Scientist: Which surface of glutamate formimidoyltransferase does this minibinder cover?

Colleague: The edge and face of a β-sheet, met by the binder's second helix and third strand. All structures and binding effects here are computed, not measured.

Scientist: The target is: MPLVAYNVNLSTNNLQIATDIAKKVRYISGGFRFVKALGIELEDRGIVQVSMNLTDYSKTSIYRVFETIKMEAERYGVQVVGSEIVGLVPLKAIVDTADYYLRLENFSIDQVLETRI

The starting binder is: MRALGAEQLSPNRLRIEVDDSDDNADDVYEVVEAVRGFLQGRPFDDSALMNLLRHLGPGRYKLTQFDEDTEESVELRLTRVGNVIEVEVL

Backbone model:
Amino acid sequence: MPLVAYNVNLSTNNLQIATDIAKKVRYISGGFRFVKALGIELEDRGIVQVSMNLTDYSKTSIYRVFETIKMEAERYGVQVVGSEIVGLVPLKAIVDTADYYLRLENFSIDQVLETRI
Amino acid sequence: MRALGAEQLSPNRLRIEVDDSDDNADDVYEVVEAVRGFLQGRPFDDSALMNLLRHLGPGRYKLTQFDEDTEESVELRLTRVGNVIEVEVL
Repeated sequence: MPLVAYNVNLSTNNLQIATDIAKKVRYISGGFRFVKALGIELEDRGIVQVSMNLTDYSKTSIYRVFETIKMEAERYGVQVVGSEIVGLVPLKAIVDTADYYLRLENFSIDQVLETRI
Repeated sequence: MRALGAEQLSPNRLRIEVDDSDDNADDVYEVVEAVRGFLQGRPFDDSALMNLLRHLGPGRYKLTQFDEDTEESVELRLTRVGNVIEVEVL
């Protein structure tokens, strides 16, 4: 199962906030089964980040983890200011995310043009 | 990322020369073990550090290592410049 490296950047420089949120999403602290996470301060940018590895994107979706982090950040008055996928990502992980946010009905990855050429 | 060598510069500073030119990014364990040996007796979470090091680019990073049993923590600063990672206990 390909690992998806996914990071979410927050509108604070308080490392403890990113660490607390990482604890809510990582498996070892009671979060999602297929998520490893830690808080990091990006000193060059003056912000903090929840840095993650999703070890099975088919069981724990990128968008589900993203929305949970956003919800947790709101408790601190903190906004998500960006996110990044590091390296390669499976097409299905992206398609499932688009399907979710667009609320598509009866959508199948077979409708993605590139899967037919 | 694999460790080519490590040198403890002081009780709170470690310098690691690394190589991540290979297509395989699985050898980060050697870097984690160098940090473990350096932190001997201090809080250490190898899973968290391994997660960070798999994709660590150039820059300055701060993180906390926490021991749930003793409730002790240590803050680390990792600085990557080229093929050198410096680890500093703050």

Mutations are always the binder's, and the best design so far is the parent sequence. Ala48, in the second helix, touches target Leu38. Does A48M make predicted binding less effective?

Colleague: No, more effective, and it is carried forward. Met48 spans target Lys36 to Leu38 and Ser51 to Asn53, probably filling space alanine leaves empty. The pose shifts, and binder Asp45 and Ser47 engage target Lys36.

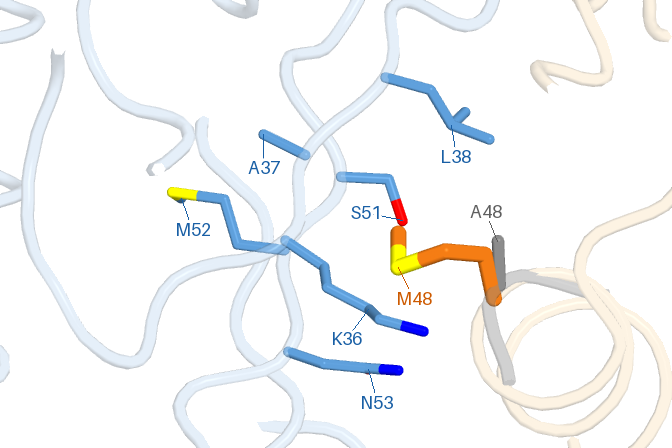
A48M by target Lys36 to Leu38 and Ser51 to Asn53, with the old side chain overlaid in gray, the new one orange and the target blue. Throughout, dashed lines are the polar contacts of just the one model drawn; the text counts only contacts that most of the models share.

Scientist: Arg77, in the fourth strand, forms a salt bridge with target Glu43. Is R77Y predicted to bind worse than the parent sequence?

Colleague: Yes, far worse. Tyrosine only grazes Glu43, and binder Arg60 loses its backbone hydrogen bond to target Asp44. This acidic patch seems to need the positive charge.

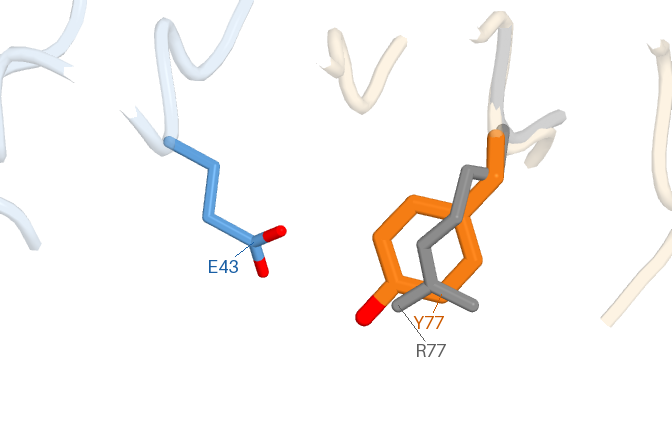
R77Y beside target Glu43.

Scientist: Lys62, in the third strand, touches target Leu15 and pairs with Glu41 by backbone and charge. How does K62R affect complex formation?

Colleague: It is predicted to leave it about the same, so lysine stays. Arginine preserves the charge and both links to Glu41.

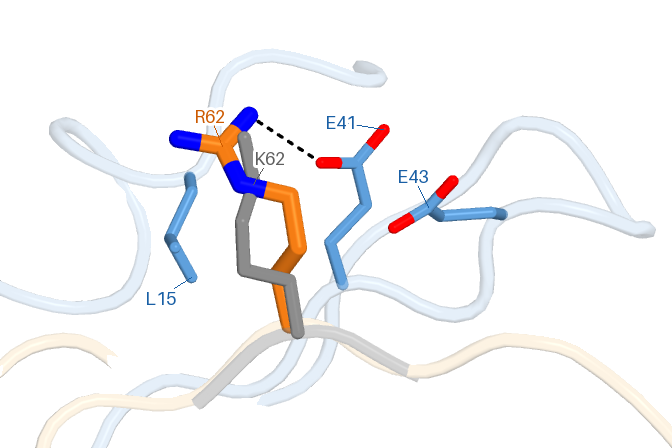
K62R with target Leu15, Glu41 and Glu43.

Scientist: Take A25P, S47D, R60E and K62R. Ala25 has no steady contact, Ser47 hydrogen-bonds to target Lys36 and Asn53, Arg60 holds Glu43 and Asp44, and Lys62 holds Glu41. Would this mutant lose grip?

Colleague: Yes, its predicted grip loosens greatly, with no reliable placement. K62R alone is tolerated; I suspect Glu60 repels the target's acids, though it isn't isolated.

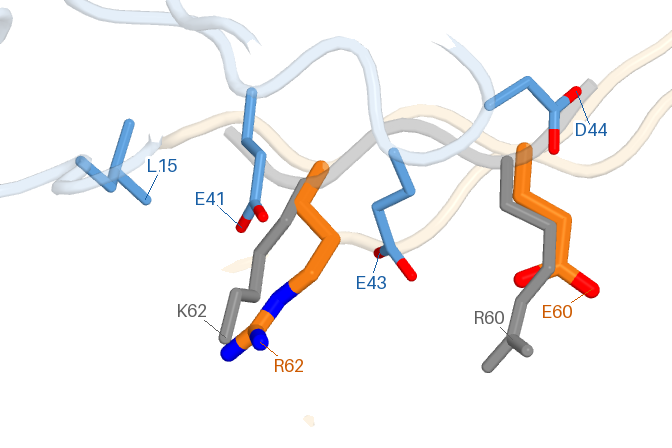
K62R and R60E near target Glu41, Glu43 and Asp44.

Scientist: His55, in the second helix, touches target Val86, while loop residue Asp67 has no steady partner. Do H55Q and D67E make binding less effective?

Colleague: No, more effective in the prediction, and both are kept. Gln55 adds a hydrogen bond to target Asn7, and Glu67 makes a backbone-mediated one to Arg26. Binder Thr64 now bonds to target Thr19 and Gly39's backbone, extending the strand pairing. Neither mutation can take sole credit.

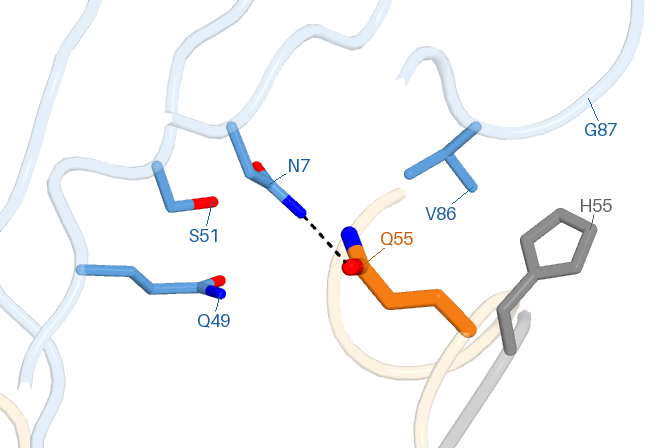
H55Q near target Asn7 and Val86.

Scientist: Leu63, in the third strand, rests on target Ile40, and Glu68 forms a salt bridge with Lys36. Is the L63T, E68D mutant worse than the parent sequence?

Colleague: Yes, it is predicted to be worse. Thr63 keeps Ile40 and bonds to target Gly39, but Asp68, perhaps too short, loses the salt bridge. Binder Thr64 also leaves target Thr19.

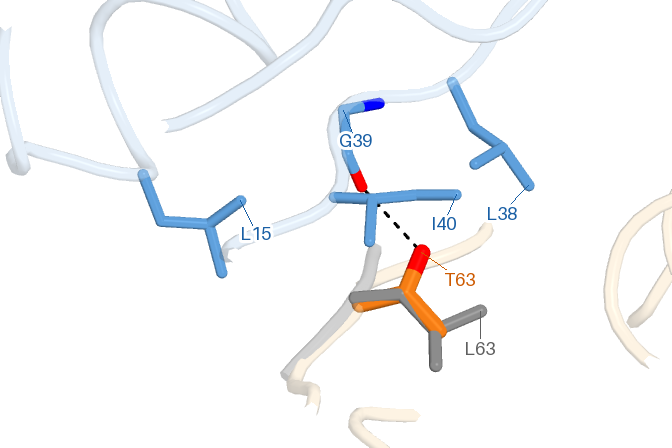
L63T among target Leu38, Gly39 and Ile40.

Scientist: Leu52 touches target Ile40, Arg60 holds Glu43, Lys62 pairs with Glu41, and Glu67 bonds to Arg26. What do L52M, R60A, K62Q and E67Q do to complex formation?

Colleague: It is predicted to be strongly disfavoured, with no dependable docking. Stripping positive charge from beside the target's acids is a plausible cause.

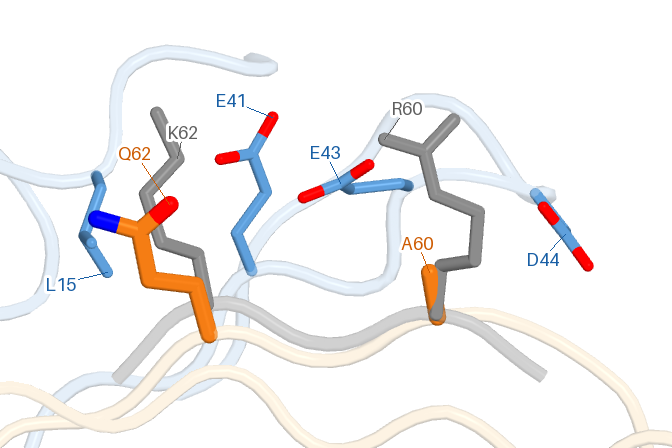
K62Q and R60A near target Glu41, Glu43 and Asp44.

Scientist: Next come L52I, Q65T, E67D and E71H. Leu52 meets target Ile40, Gln65 grazes Leu38, Glu67 bonds to Arg26, and Glu71 touches Ser29. Would the grip suffer?

Colleague: Yes, the computed grip loosens. Ile52 adds target Leu38, but the other new residues have no steady contacts, and binder Thr64 loses Thr19 and Gly39. Those losses probably outweigh the added packing.

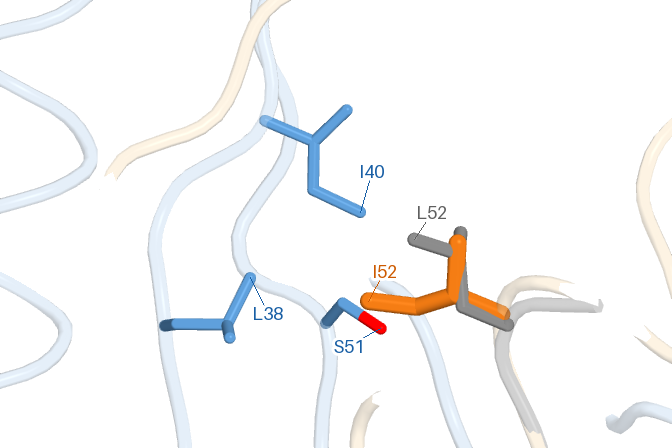
L52I beside target Leu38 and Ile40.

Scientist: Gln55 bonds to target Asn7, Lys62 pairs with Glu41, Gln65 brushes Leu38, and Glu71 touches Ser29. Do Q55E, K62W, Q65F and E71I make binding less effective?

Colleague: Yes, far less by prediction, and the placement is uncertain. Bulky, uncharged tryptophan may suit the acidic edge poorly, but any of these could contribute.

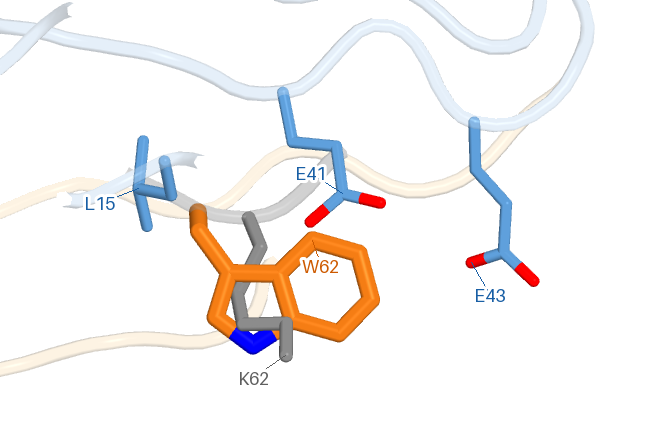
K62W near target Leu15, Glu41 and Glu43.

Scientist: Consider N24P, N51Q, K62R and E67D. Asn24 has no steady contact, Asn51 bonds to target Asn53, Lys62 pairs with Glu41, and Glu67 bonds to Arg26. Is this worse than the parent sequence?

Colleague: Yes, it is modelled as worse. Gln51 trades Asn53 for bonds to target Asn7, Ser51 and Met52, and Arg62 forms a salt bridge with Glu41. Yet Asp67 loses Arg26 and binder Thr64 loses Thr19, so new bonds apparently need not compensate.

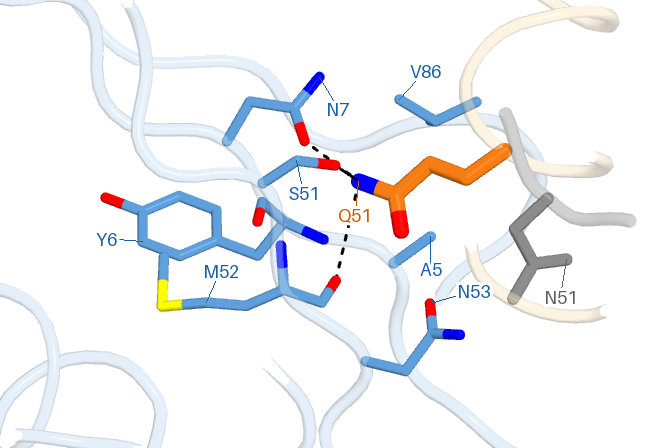
N51Q among target Asn7, Ser51, Met52 and Asn53.

Scientist: Ala6 and Phe44 lack steady contacts, Lys62 pairs with target Glu41, and Glu75 touches Leu15. How do A6V, F44T, K62R and E75K affect complex formation?

Colleague: It is predicted to be favoured, and all are carried forward. Arg62 adds a salt bridge with Glu41, Lys75 skims target Gln16, and binder Glu71 bonds to Ser29. Val6 and Thr44 make no steady contact. Extra positive charge may help, but K62R alone was neutral earlier, so the cause is unresolved.

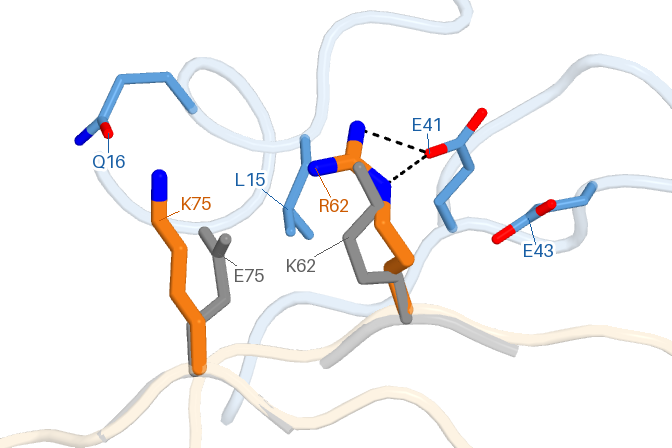
K62R and E75K with target Leu15, Gln16, Glu41 and Glu43.

Scientist: Pro58 grazes target Asp44, Phe66 lies against Lys23, Arg26 and Leu38, Glu71 bonds to Ser29, and Lys75 skims Gln16. Would P58L, F66R, E71G and K75R cost grip?

Colleague: Yes, the expected grip loosens sharply, leaving no trustworthy pose. One possibility is that Arg66 sets positive charge against the target's own lysine and arginine.

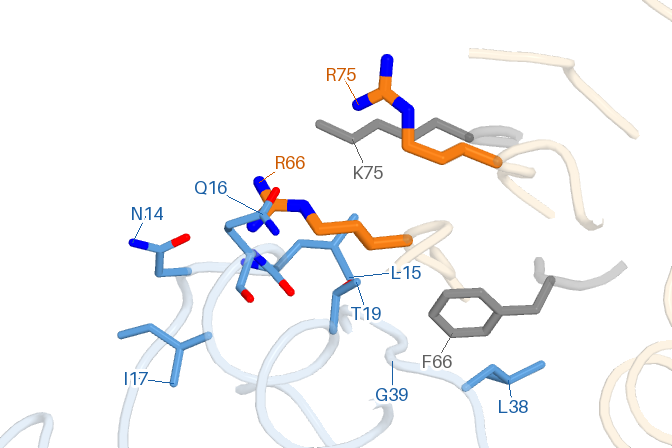
F66R and K75R, overlaid on the parent pose, near target Gln16, Thr19 and Leu38.

Scientist: Val28 and Tyr29, in the first helix, lack steady contacts, Leu52 now just brushes target Ile40, and Gln55 bonds to Asn7. Do V28L, Y29R, L52A and Q55H make binding less effective?

Colleague: No, it is predicted to be about equally effective, so the parent sequence stays. His55 bonds to target Asn7 and Gln49, while the others make no steady contact. Position 55 apparently accepts either polar residue, and Leu52 seems dispensable here.

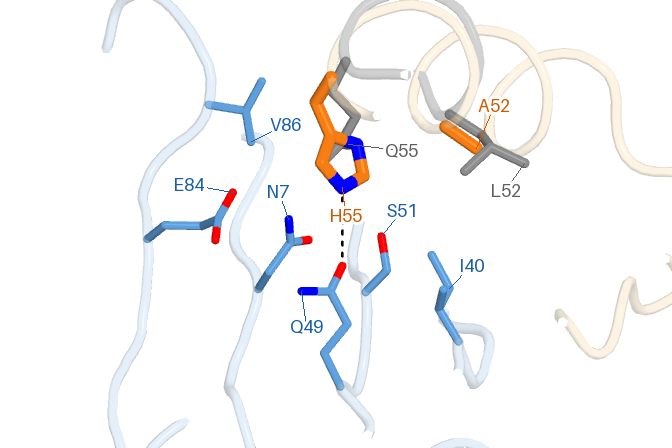
Q55H and L52A near target Asn7, Ile40 and Gln49.

Scientist: Leu63 covers target Leu38 and Ile40, and Phe66 meets Lys23, Arg26 and Leu38. Is the L63F, F66M mutant worse than the parent sequence?

Colleague: Yes, far worse in the prediction. Phe63 keeps its partners, but Met66 retains only Arg26, and binder Thr64 loses target Thr19. The strand may sit less snugly.

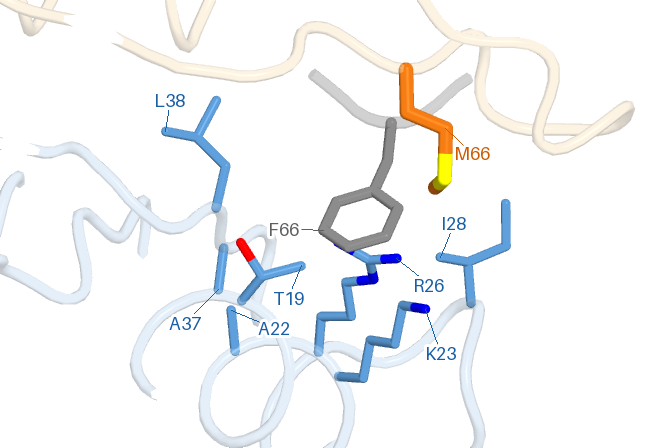
F66M near target Lys23, Arg26 and Leu38.

Scientist: From the same Leu63 and Phe66 contacts, what do L63M and F66M do to complex formation?

Colleague: It is predicted to be disfavoured, though less severely. Met66 keeps phenylalanine's partners, while Met63 loses target Leu38. These last mutants differ only at 63, suggesting that alongside Met66 a flexible chain fits there better than a ring.

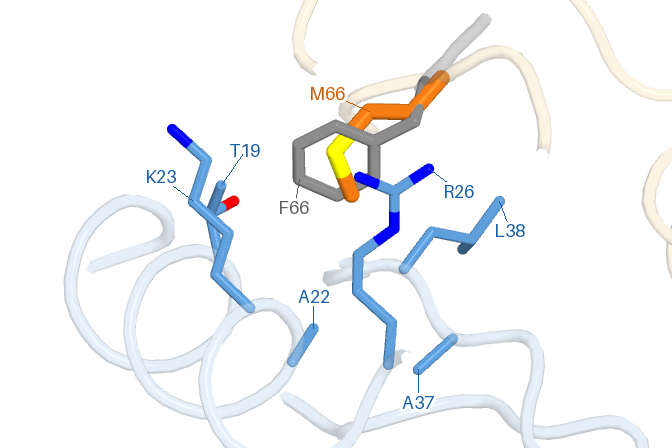
F66M with target Lys23, Arg26 and Leu38.

Scientist: Binder Phe38, in the first helix, has no steady target contact, and Glu67 bonds to target Arg26. Would F38N and E67N lose grip?

Colleague: Yes, the predicted grip loosens greatly. Neither asparagine engages the target, and binder Thr64 again loses Thr19. Removing Phe38 might also disturb the binder's fold, which the contacts cannot show.

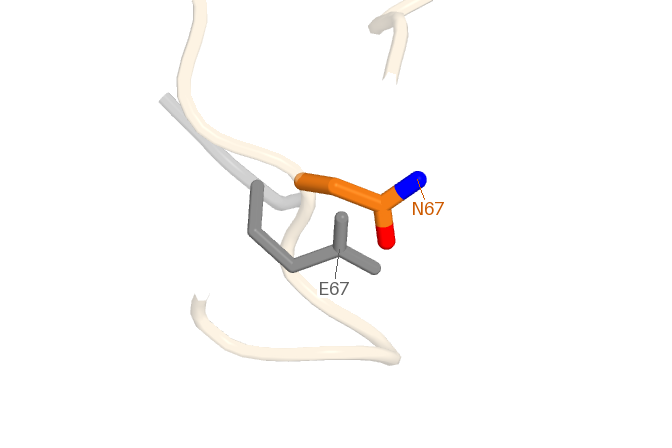
E67N, with no target residue close enough to draw.

Scientist: Met48 covers target Lys36 to Leu38 and Asn53, Phe66 and Glu67 meet Arg26, and Asp69 grazes Ile28. Do M48Q, F66R, E67Y and D69N make binding less effective?

Colleague: Yes, much less in the model, with no convincing arrangement. Making both 48 and 66 polar probably sacrifices the packing around target Leu38.

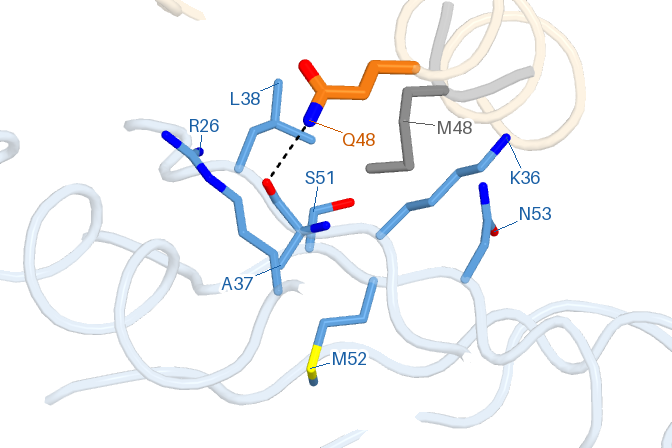
M48Q near target Lys36, Leu38 and Asn53.

Scientist: Arg60 holds target Glu43 and Asp44, Leu63 covers Leu38 and Ile40, Thr64 bonds to Thr19 and Gly39, and Asp69 grazes Ile28. Are R60K, L63D, T64I and D69N worse together than the parent sequence?

Colleague: Yes, far worse by prediction, and the docking is unreliable. Asp63 would put charge against hydrophobic residues and Ile64 lacks a hydroxyl, so lysine need not be at fault.

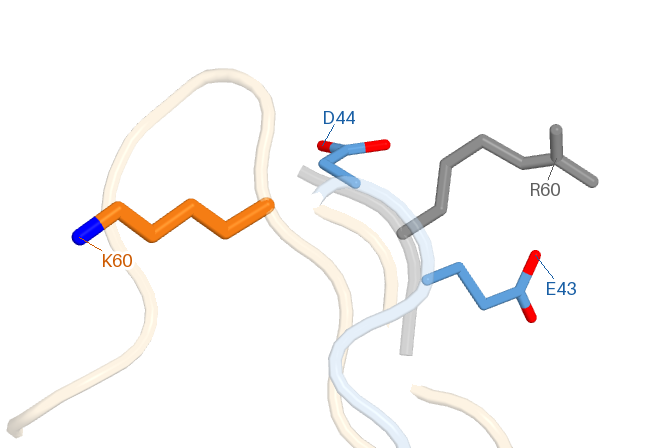
R60K, overlaid on the parent pose, beside target Glu43 and Asp44.

Scientist: Met48 lies over target Leu38, Gln55 bonds to Asn7, Thr70 to Arg26, and Glu71 to Ser29. How do M48Y, Q55W, T70Y and E71T affect complex formation?

Colleague: It is predicted to be strongly disfavoured, with no well-defined pose. The large rings may crowd the interface, though none is tested alone.

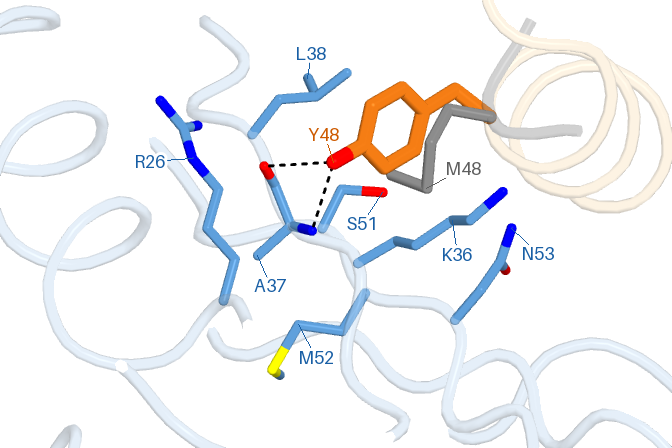
M48Y near target Lys36, Leu38 and Asn53.

Scientist: Which design is best overall?

Colleague: The one carrying A6V, F44T, A48M, H55Q, K62R, D67E and E75K. It is predicted to bind far better than the start, with a confidently modelled interface: MRALGVEQLSPNRLRIEVDDSDDNADDVYEVVEAVRGFLQGRPTDDSMLMNLLRQLGPGRYRLTQFEEDTEESVKLRLTRVGNVIEVEVL

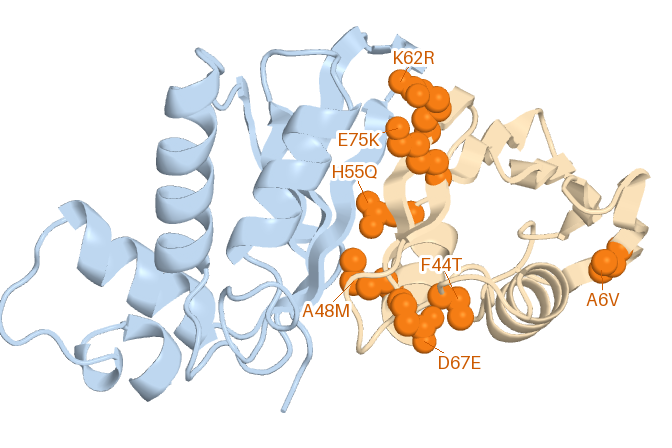
The final complex, with the target pale blue, the binder pale orange and the changed side chains as orange spheres.

Scientist: So what does this target want?

Colleague: The predictions favour a binder strand paired with target Gly39, Glu41 and Glu43, with positive side chains at binder positions 60, 62 and 77 near the target's acids. They favour hydrophobic cover for target Leu38 and Ile40 from Met48, Tyr61, Leu63 and Phe66. Around that, binder Asp45 and Glu68 pair with target Lys36, a polar residue at 55 meets Asn7, Thr64 bonds to Thr19, and Glu67 sits by Arg26.

The clearest thing to avoid is replacing Arg77's charge with tyrosine. With less certainty, since those mutations come in groups, the predictions disfavour losing the charge at 60 or 62, polar residues at 48, 63 or 66, rings at 48 or 63, and changes that pull binder Thr64 away from target Thr19.